# Reshaping a nanobody against a CBS domain protein

The target, a CBS domain-containing protein from Chloroflexota: MIARDIMTRTVYTIRPEASAQEAARLLDQKRISGAPVVDGDGRLIGMVTEADIISKVNREGLRVADIMSHELIVVSEETPLEEIAALLSERKIKRVPVVENGRLVGIVSRADIVHAVAAGHLIVRSW

The starting nanobody: QVQLQESGGGLVQAGGSLRLSCAASGRLFFLNIMGWFRQAPGKEREFVAAVHRLLDITYNADSVKGRFTISRDNAKNTVSLQMNSLKPEDTAVYYCAAGTTAPRDPEGYDYWGQGTQVTVSS

Predicted complex (target, then binder):
């Protein structure tokens, strides 16, 4: 199985011009810990997380572009599920964007990995 | 396991050009960054340039900006460094490297090539 087979395609995203407060509202309302930052062409340019927002609490006038992470860990649609599971575990991250030609096409979360294990698509070994 | 092999080094006159190439093989799925570092005799290894494998993002050291261009060919798993307007100060062993994040920090790279010598004569 590969990322394309299990990825969440309906991805909540935010524009770099949005305010940090708008980002906080999105994460809160959708109950997610982070969101990809995309430009007008759908190209992935950053990631904004709860941690990014918390580190800038009480700072006025900040935009997503001012607080987002630019050093992105991503995978392709063809990335094997086992490699994604290893990546999420080793880097201690909750999710990873899936890109094709620089464009965001999905997200794989720890929940998606757990679902694949429960469905018998991924064998747990000396984890 | 990832293996990196550089090619294209050599001797060139100042003002000249060289193109370095780095071929990667093995498990590349998490290696988002490929880059070039260089080390002159008696100096520390320094960042030259890097490219993200899956995004359209490049990184350049200030010392080479405008002169060096990094590019990638994902079908061949190669990264190339076009070096123009070469100076004697560019003389060094150039290393290809691959890692996950932190493109400017050598500690962010997990795999290194053997290096290729570039010598720029005055």
């Amino acid at each position: 199985m590969i990322a394309r087979d299990i990825m969440t395609r309906t991805v909540y995203t935010i524009r770099p011009e949005a305010s940090a407060q708008e980002a906080a509202r999105l994460l809160d309302q959708k109950r997610i810990s982070g969101a990809p930052v995309v430009d007008g062409d759908g190209r992935l340019i950053g990631m904004v997380t709860e941690a990014d927002i918390i580190s800038k609490v009480n700072r006025e006038g900040l935009r997503v572009a001012d607080i987002m992470s630019h050093e992105l860990i991503v995978v392709s649609e063809e990335t094997p599920l086992e490699e994604i599971a290893a990546l999420l575990s080793e880097r201690k991250i909750k999710r990873v964007p899936v890109v094709e030609n620089g464009r965001l096409v999905g997200i794989v979360s720890r929940a998606d990995i757990v679902h694949a294990v429960a469905a018998g698509h991924l064998i747990v070994r000396s984890w | 396991q990832v293996q990196l092999q550089e090619s294209g080094g050599g001797l060139v006159q100042a003002g000249g050009s060289l193109r370095l190439s780095c071929a990667a093989s093995g498990r590349l799925f998490f290696l988002n960054i490929m880059g070039w570092f260089r080390q002159a005799p008696g100096k520390e290894r320094e960042f030259v340039a890097a490219v993200h494998r899956l995004l359209d993002i490049t990184y350049n050291a200030d010392s080479v900006k405008g002169r060096f261009t990094i590019s990638r060919d994902n079908a061949k798993n190669t990264v190339s460094l076009q070096m123009n307007s070469l100076k004697p100060e560019d003389t060094a062993v150039y290393y290809c490297a691959a890692g996950t994040t932190a493109p400017r920090d050598p500690e962010g790279y997990d795999y290194w090539g053997q290096g290729t010598q570039v010598t720029v004569s005055s």

The site centres on the target's loop from His70 to Ser76. It extends to Thr79 and Pro80, the helix residues Glu83, Leu87 and Arg91, and a patch formed by Leu44, Val99 and Gly102. Numbering runs sequentially along each chain, without an antibody scheme.

All structures and shifts in binding are computed predictions, unconfirmed by measurement. Each mutant is made from, and compared with, the best design so far, called the reference. Changes are always in the nanobody, and the residues they contact are the target's.

## 1. Leucine 55 to asparagine

Leu55, in CDR2, rests against the target's Leu44, Leu72, Val99 and Gly102. Asparagine is expected to reduce affinity. No reliable pose emerges, probably because a polar amide is a poor partner for this hydrophobic patch.

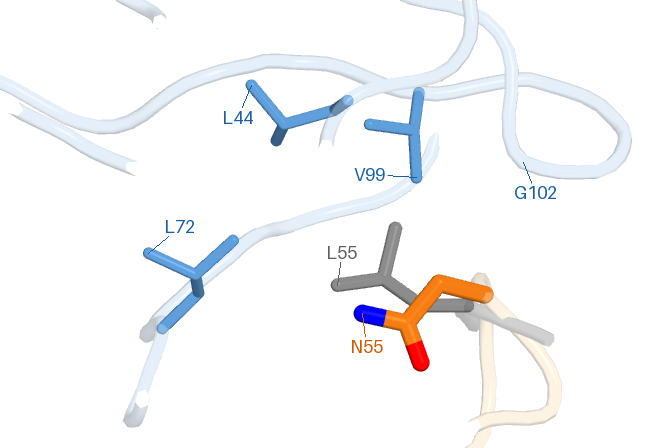
Leucine 55 to asparagine, overlaid on the reference pose near Leu44, Leu72, Val99 and Gly102, with the old side chain gray, the new one orange and target residues blue. Here and below, any dashes link polar atoms that lie close in one sampled model; the text follows the consensus of the predictions, so the two can differ.

## 2. Asparagine 32 to phenylalanine, aspartate 110 to threonine

Asn32, in CDR1, touches Val74 and hydrogen-bonds to its backbone, while Asp110, in CDR3, forms a salt bridge with Arg91. Together the changes are expected to reduce affinity. The binding mode becomes uncertain, and either lost polar interaction could be responsible.

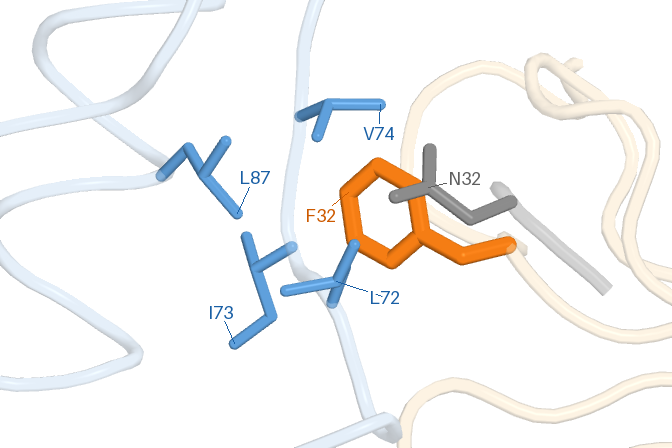
Asparagine 32 to phenylalanine, near Leu72, Ile73, Val74 and Leu87.

## 3. Threonine 101 to tyrosine

Thr101, in CDR3, only grazes Glu71 and Ile73. Tyrosine is expected to enhance affinity, and this mutant becomes the reference.

The ring lies along His70, Glu71, Leu72 and Ile73, and the residue hydrogen-bonds to the His70 backbone. This broader coverage apparently outweighs losing the Pro103 contact with Glu71, along with Thr100's hydrogen bond and Asp110's salt bridge to Arg91.

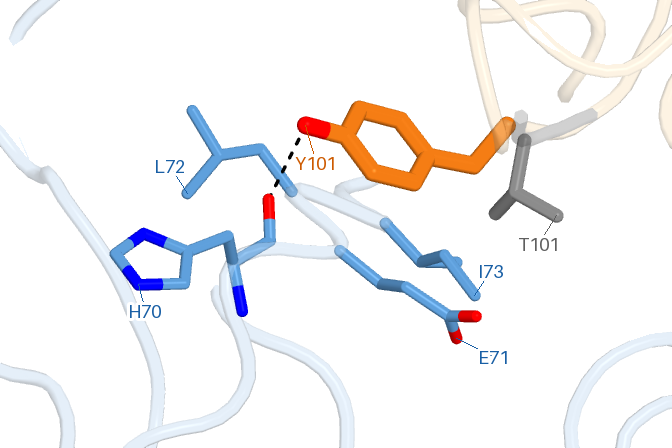
Threonine 101 to tyrosine, beside His70, Glu71, Leu72 and Ile73.

## 4. Phenylalanine 29 to tyrosine

Phe29, in CDR1, sits against Pro80 and Glu83. Adding a hydroxyl is expected to reduce affinity. Tyr29 also reaches Thr79, but contacts shift elsewhere: the nanobody's Tyr59 gains a hydrogen bond to the His70 backbone, while Tyr101 loses its own and leaves Leu72. That rearrangement may cost more than it gains.

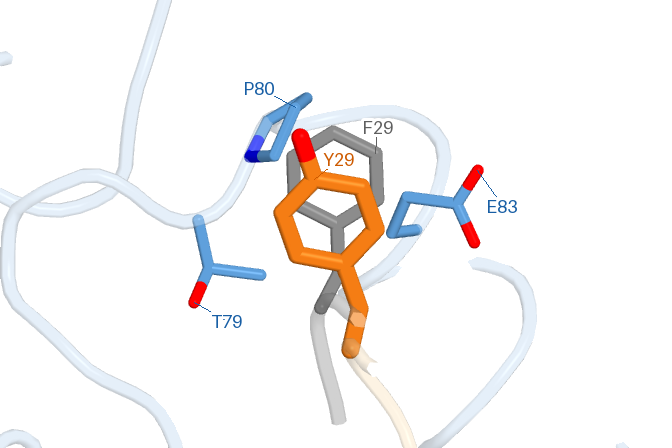
Phenylalanine 29 to tyrosine, beside Thr79, Pro80 and Glu83.

## 5. Asparagine 32 to valine, histidine 52 to tyrosine

Asn32 and CDR2's His52 hydrogen-bond to the backbone of Val74 and Leu72, respectively. Replacing both is expected to reduce affinity sharply, and the nanobody cannot be placed with confidence. Valine has no polar group and tyrosine holds its hydroxyl farther out, so both bonds may be forfeited.

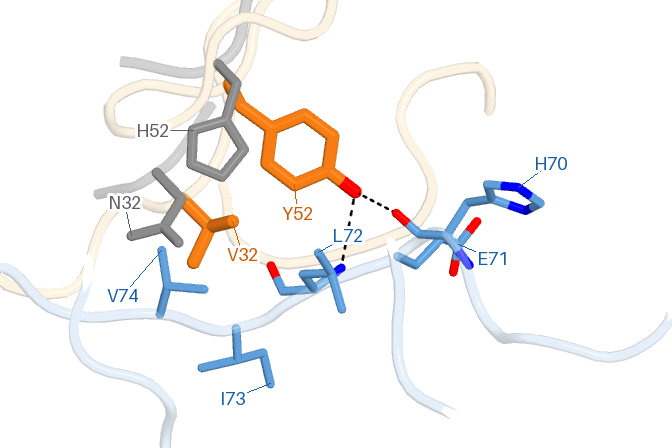
Asparagine 32 to valine and histidine 52 to tyrosine, along His70 to Val74.

## 6. Phenylalanine 29 to valine

The ring of Phe29 covers Pro80 and Glu83. With valine, affinity is expected to fall. The pose is unresolved, and valine may simply be too short to span this surface.

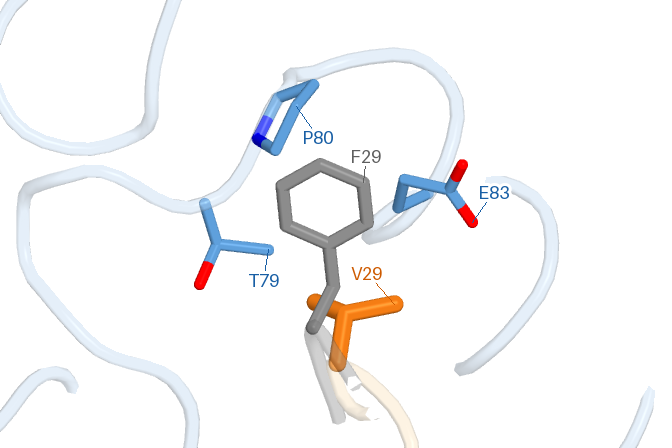
Phenylalanine 29 to valine, near Thr79, Pro80 and Glu83.

## 7. Phenylalanine 29 to leucine, phenylalanine 30 to tyrosine

Phe29 meets Pro80 and Glu83, and its neighbour Phe30 meets Glu83 and Leu87. The pair of changes is expected to reduce affinity. Leu29 merely brushes Thr79, Tyr30 keeps only Leu87, and Tyr101 slips from the His70 backbone, Glu71 and Leu72. New contacts elsewhere seem not to compensate.

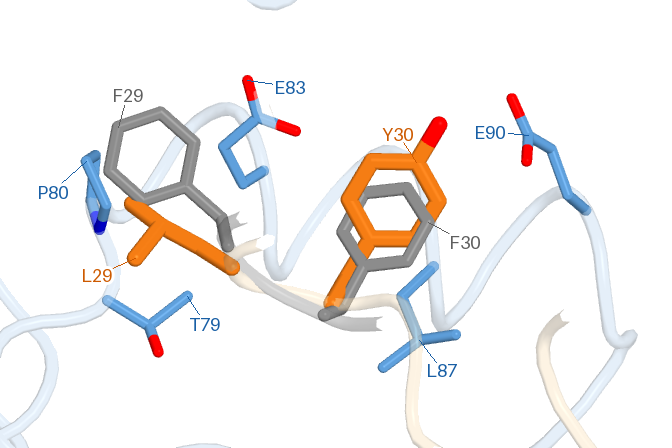
Phenylalanine 29 to leucine and phenylalanine 30 to tyrosine, near Thr79, Pro80, Glu83 and Leu87.

## 8. Threonine 100 to leucine

Thr100, in CDR3, lies against Ile73 and Arg91. Leucine is expected to reduce affinity and yields no dependable pose. It branches farther from the backbone than threonine does, a shape that may fit poorly here.

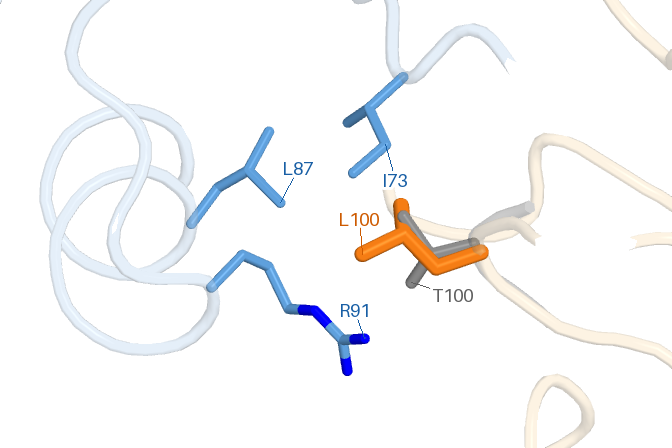
Threonine 100 to leucine, near Ile73, Leu87 and Arg91.

## 9. Phenylalanine 29 to leucine, tyrosine 101 to tryptophan

Phe29 contacts Pro80 and Glu83, while Tyr101 follows His70 to Ile73. This mutant is expected to reduce affinity greatly. With its orientation uncertain and both ends of the interface altered, the cause cannot be assigned to either change.

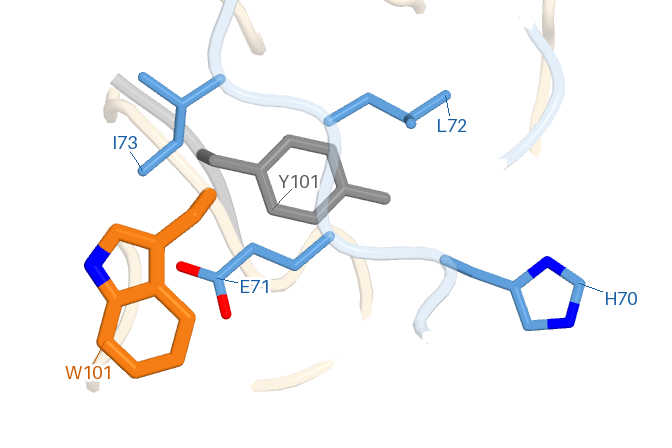
Tyrosine 101 to tryptophan, near His70, Glu71, Leu72 and Ile73.

## 10. Tyrosine 101 to asparagine

Tyr101 covers His70 to Ile73 and bonds to the His70 backbone. Asparagine is expected to reduce affinity. It retains only Ile73, suggesting that a small polar side chain cannot replace the ring's broad surface.

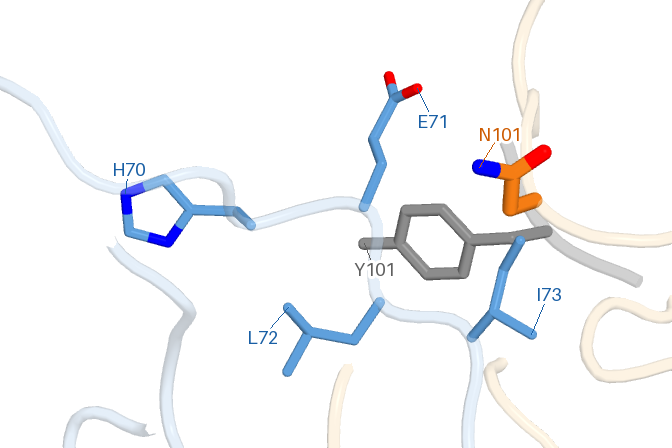
Tyrosine 101 to asparagine, beside His70, Glu71, Leu72 and Ile73.

## 11. Asparagine 32 to serine

Asn32 hydrogen-bonds to the Val74 backbone. The switch to serine is expected to reduce affinity, and no clear binding mode remains. Serine can form hydrogen bonds but is probably too short to make this one.

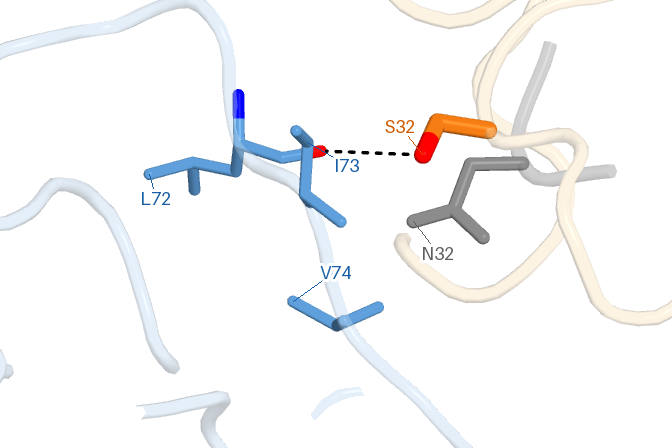
Asparagine 32 to serine, near Leu72, Ile73 and Val74.

## 12. Arginine 27 to threonine, tyrosine 59 to arginine

Arg27, in CDR1, forms a salt bridge with Glu83, whereas Tyr59, in CDR2, has no stable contact. A large reduction in affinity is expected, with no trustworthy pose. Losing the charge pair is a plausible cause, but Arg59 could also interfere.

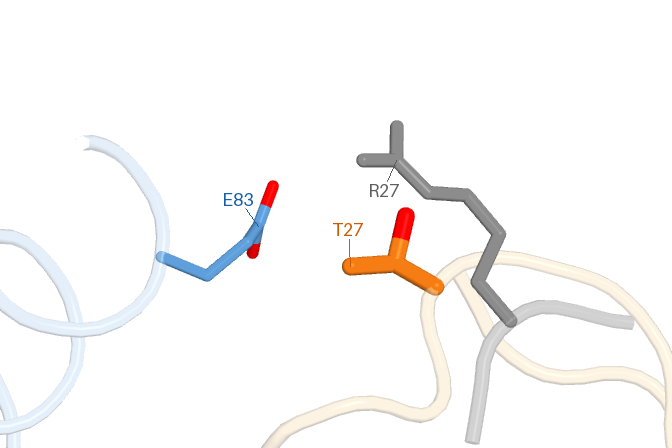
Arginine 27 to threonine, near Glu83.

## 13. Threonine 100 to isoleucine

Thr100 touches Ile73 and Arg91. Isoleucine is expected to enhance affinity, making this mutant the new reference.

Ile100 keeps those partners and adds Leu87, while Asn32 gains contact with Ile73. Unlike leucine, isoleucine shares threonine's branch at the beta carbon, so it probably preserves the fit while adding hydrophobic surface.

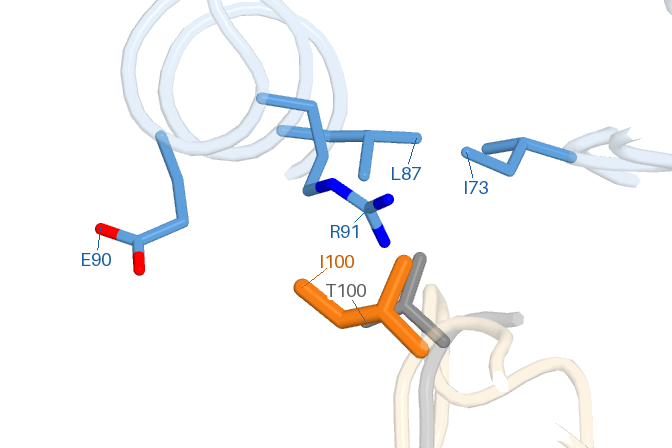
Threonine 100 to isoleucine, among Ile73, Leu87, Glu90 and Arg91.

## 14. Tyrosine 101 to tryptophan

In the current reference, Tyr101 rests on Glu71, Leu72 and Ile73. Tryptophan is expected to leave affinity about the same, so tyrosine stays.

The larger ring covers the same residues, suggesting that either aromatic serves. This casts suspicion on Leu29 in mutant 9, although position 100 differs between the two mutants.

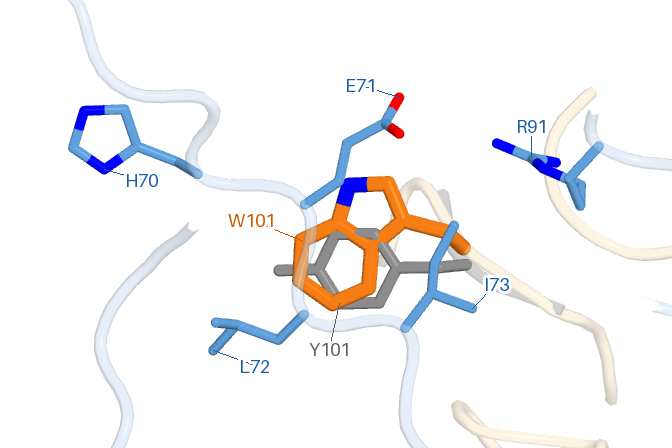
Tyrosine 101 to tryptophan, near His70 to Ile73 and Arg91.

## 15. Phenylalanine 29 to tyrosine, phenylalanine 30 to serine

Phe29 now touches Thr79, Pro80 and Glu83, and Phe30 touches Glu83 and Leu87. The combination is expected to enhance affinity, and both changes enter the reference.

Tyr29 keeps the same partners and Ser30 keeps only Leu87, so the contacts do not explain the gain. Since tyrosine alone fares worse in mutant 4, it may depend on a smaller neighbour or on Ile100. Serine is not tested separately.

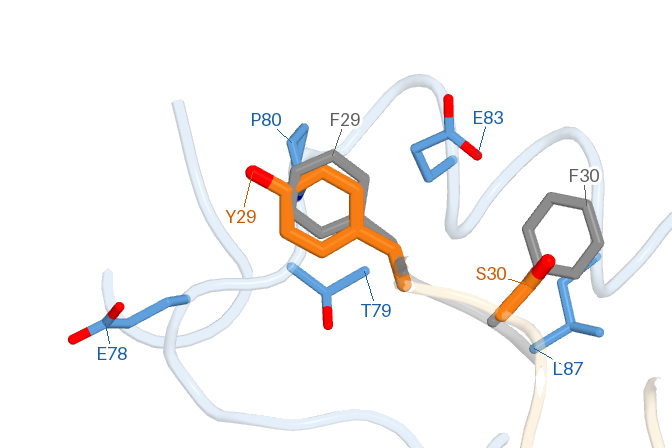
Phenylalanine 29 to tyrosine and phenylalanine 30 to serine, near Thr79, Pro80, Glu83 and Leu87.

## 16. Isoleucine 57 to methionine, aspartate 110 to serine

Ile57, in CDR2, lightly touches Leu72, and Asp110 no longer has a lasting contact. These changes are expected to reduce affinity. Met57 reaches Ile45 and Leu72, and Ser110 stays free. However, Ser30 leaves Leu87 and Tyr101 trades Glu71 and Leu72 for Arg91, possibly an unfavorable exchange.

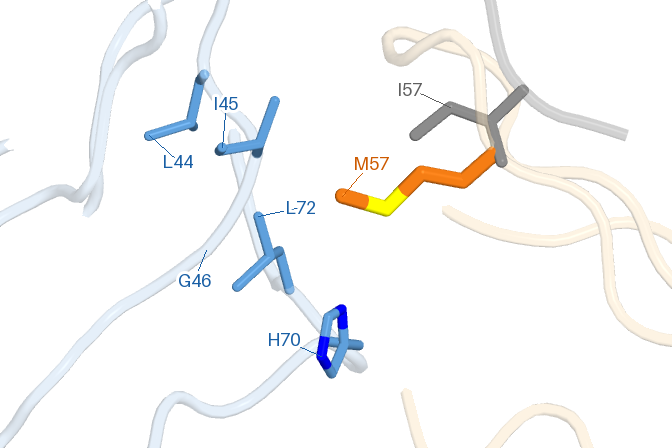
Isoleucine 57 to methionine, near Leu44, Ile45, His70 and Leu72.

## 17. Isoleucine 100 to threonine

Ile100 spans Ile73, Leu87 and Arg91. Restoring threonine is expected to reduce affinity substantially. Thr100 holds only Arg91, while Ser30 loses Leu87 and Tyr101 loses Leu72. Isoleucine's hydrophobic bulk thus appears to steady contacts beyond its own.

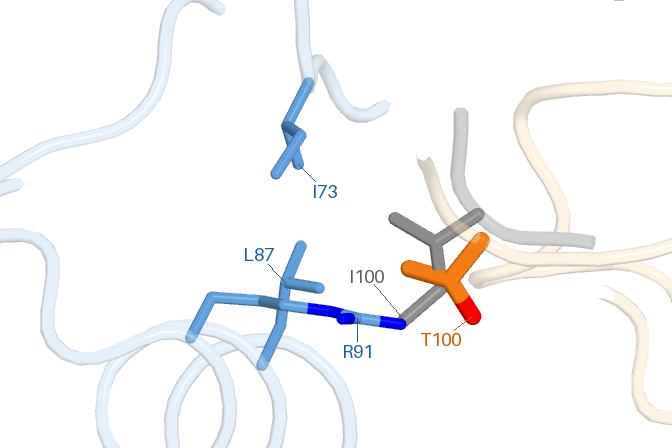
Isoleucine 100 to threonine, near Ile73, Leu87 and Arg91.

## 18. Asparagine 32 to threonine

Asn32 nestles against Ile73 and Val74 and bonds to the Val74 backbone. Threonine is expected to reduce affinity steeply, leaving the pose in doubt. Like serine, it probably lacks the reach and geometry of the amide.

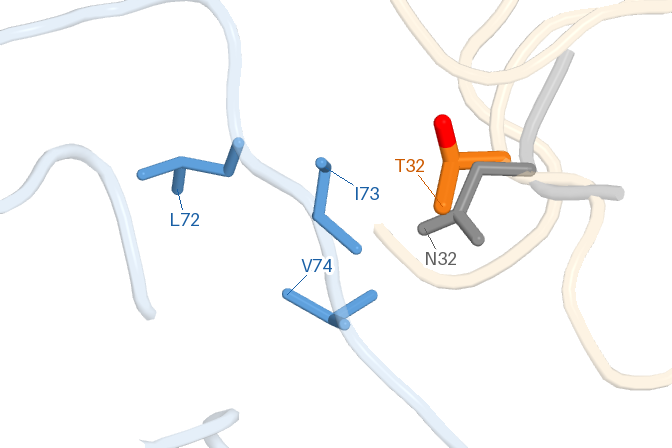
Asparagine 32 to threonine, near Leu72, Ile73 and Val74.

## The resulting design

The best design overall is mutant 15: QVQLQESGGGLVQAGGSLRLSCAASGRLYSLNIMGWFRQAPGKEREFVAAVHRLLDITYNADSVKGRFTISRDNAKNTVSLQMNSLKPEDTAVYYCAAGIYAPRDPEGYDYWGQGTQVTVSS

It carries Tyr29, Ser30, Ile100 and Tyr101 in place of the starting residues. Its modelled interface is confident, and it is expected to bind far more strongly than the starting nanobody.

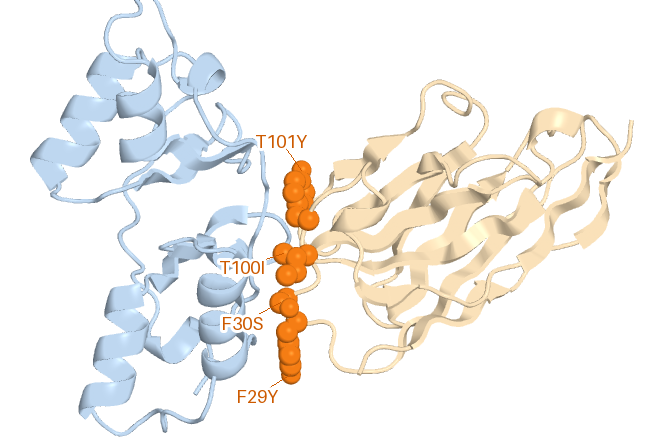
The final complex, with the target pale blue, the nanobody pale orange and side chains that differ from the start as orange spheres.

## What this target wants

The predictions favor polar partners for the target's exposed loop backbone, surrounded by well-shaped hydrophobic contacts. The nanobody's Asn32 and His52 bond to the backbone at Val74 and Leu72. Every mutant that replaces Asn32 fares worse, while His52 is never changed alone. Leu54, untested, covers Val74, Val75 and Val99, and Leu55 supplies a nonpolar side chain for Leu72, Val99 and Gly102.

In CDR3, the predictions favor hydrophobic, beta-branched isoleucine at 100, between Ile73, Leu87 and Arg91, and tyrosine or tryptophan at 101, along Glu71 to Ile73. In CDR1, they favor an aromatic ring at 29 over Pro80 and Glu83, with tyrosine succeeding in the company of Ser30 and Ile100.

They argue against asparagine at 55 or 101, leucine or threonine at 100, aliphatic residues at 29, and the paired replacement of Arg27 and Tyr59. They also argue against gaining a local contact at the expense of CDR3's hold on the target's loop.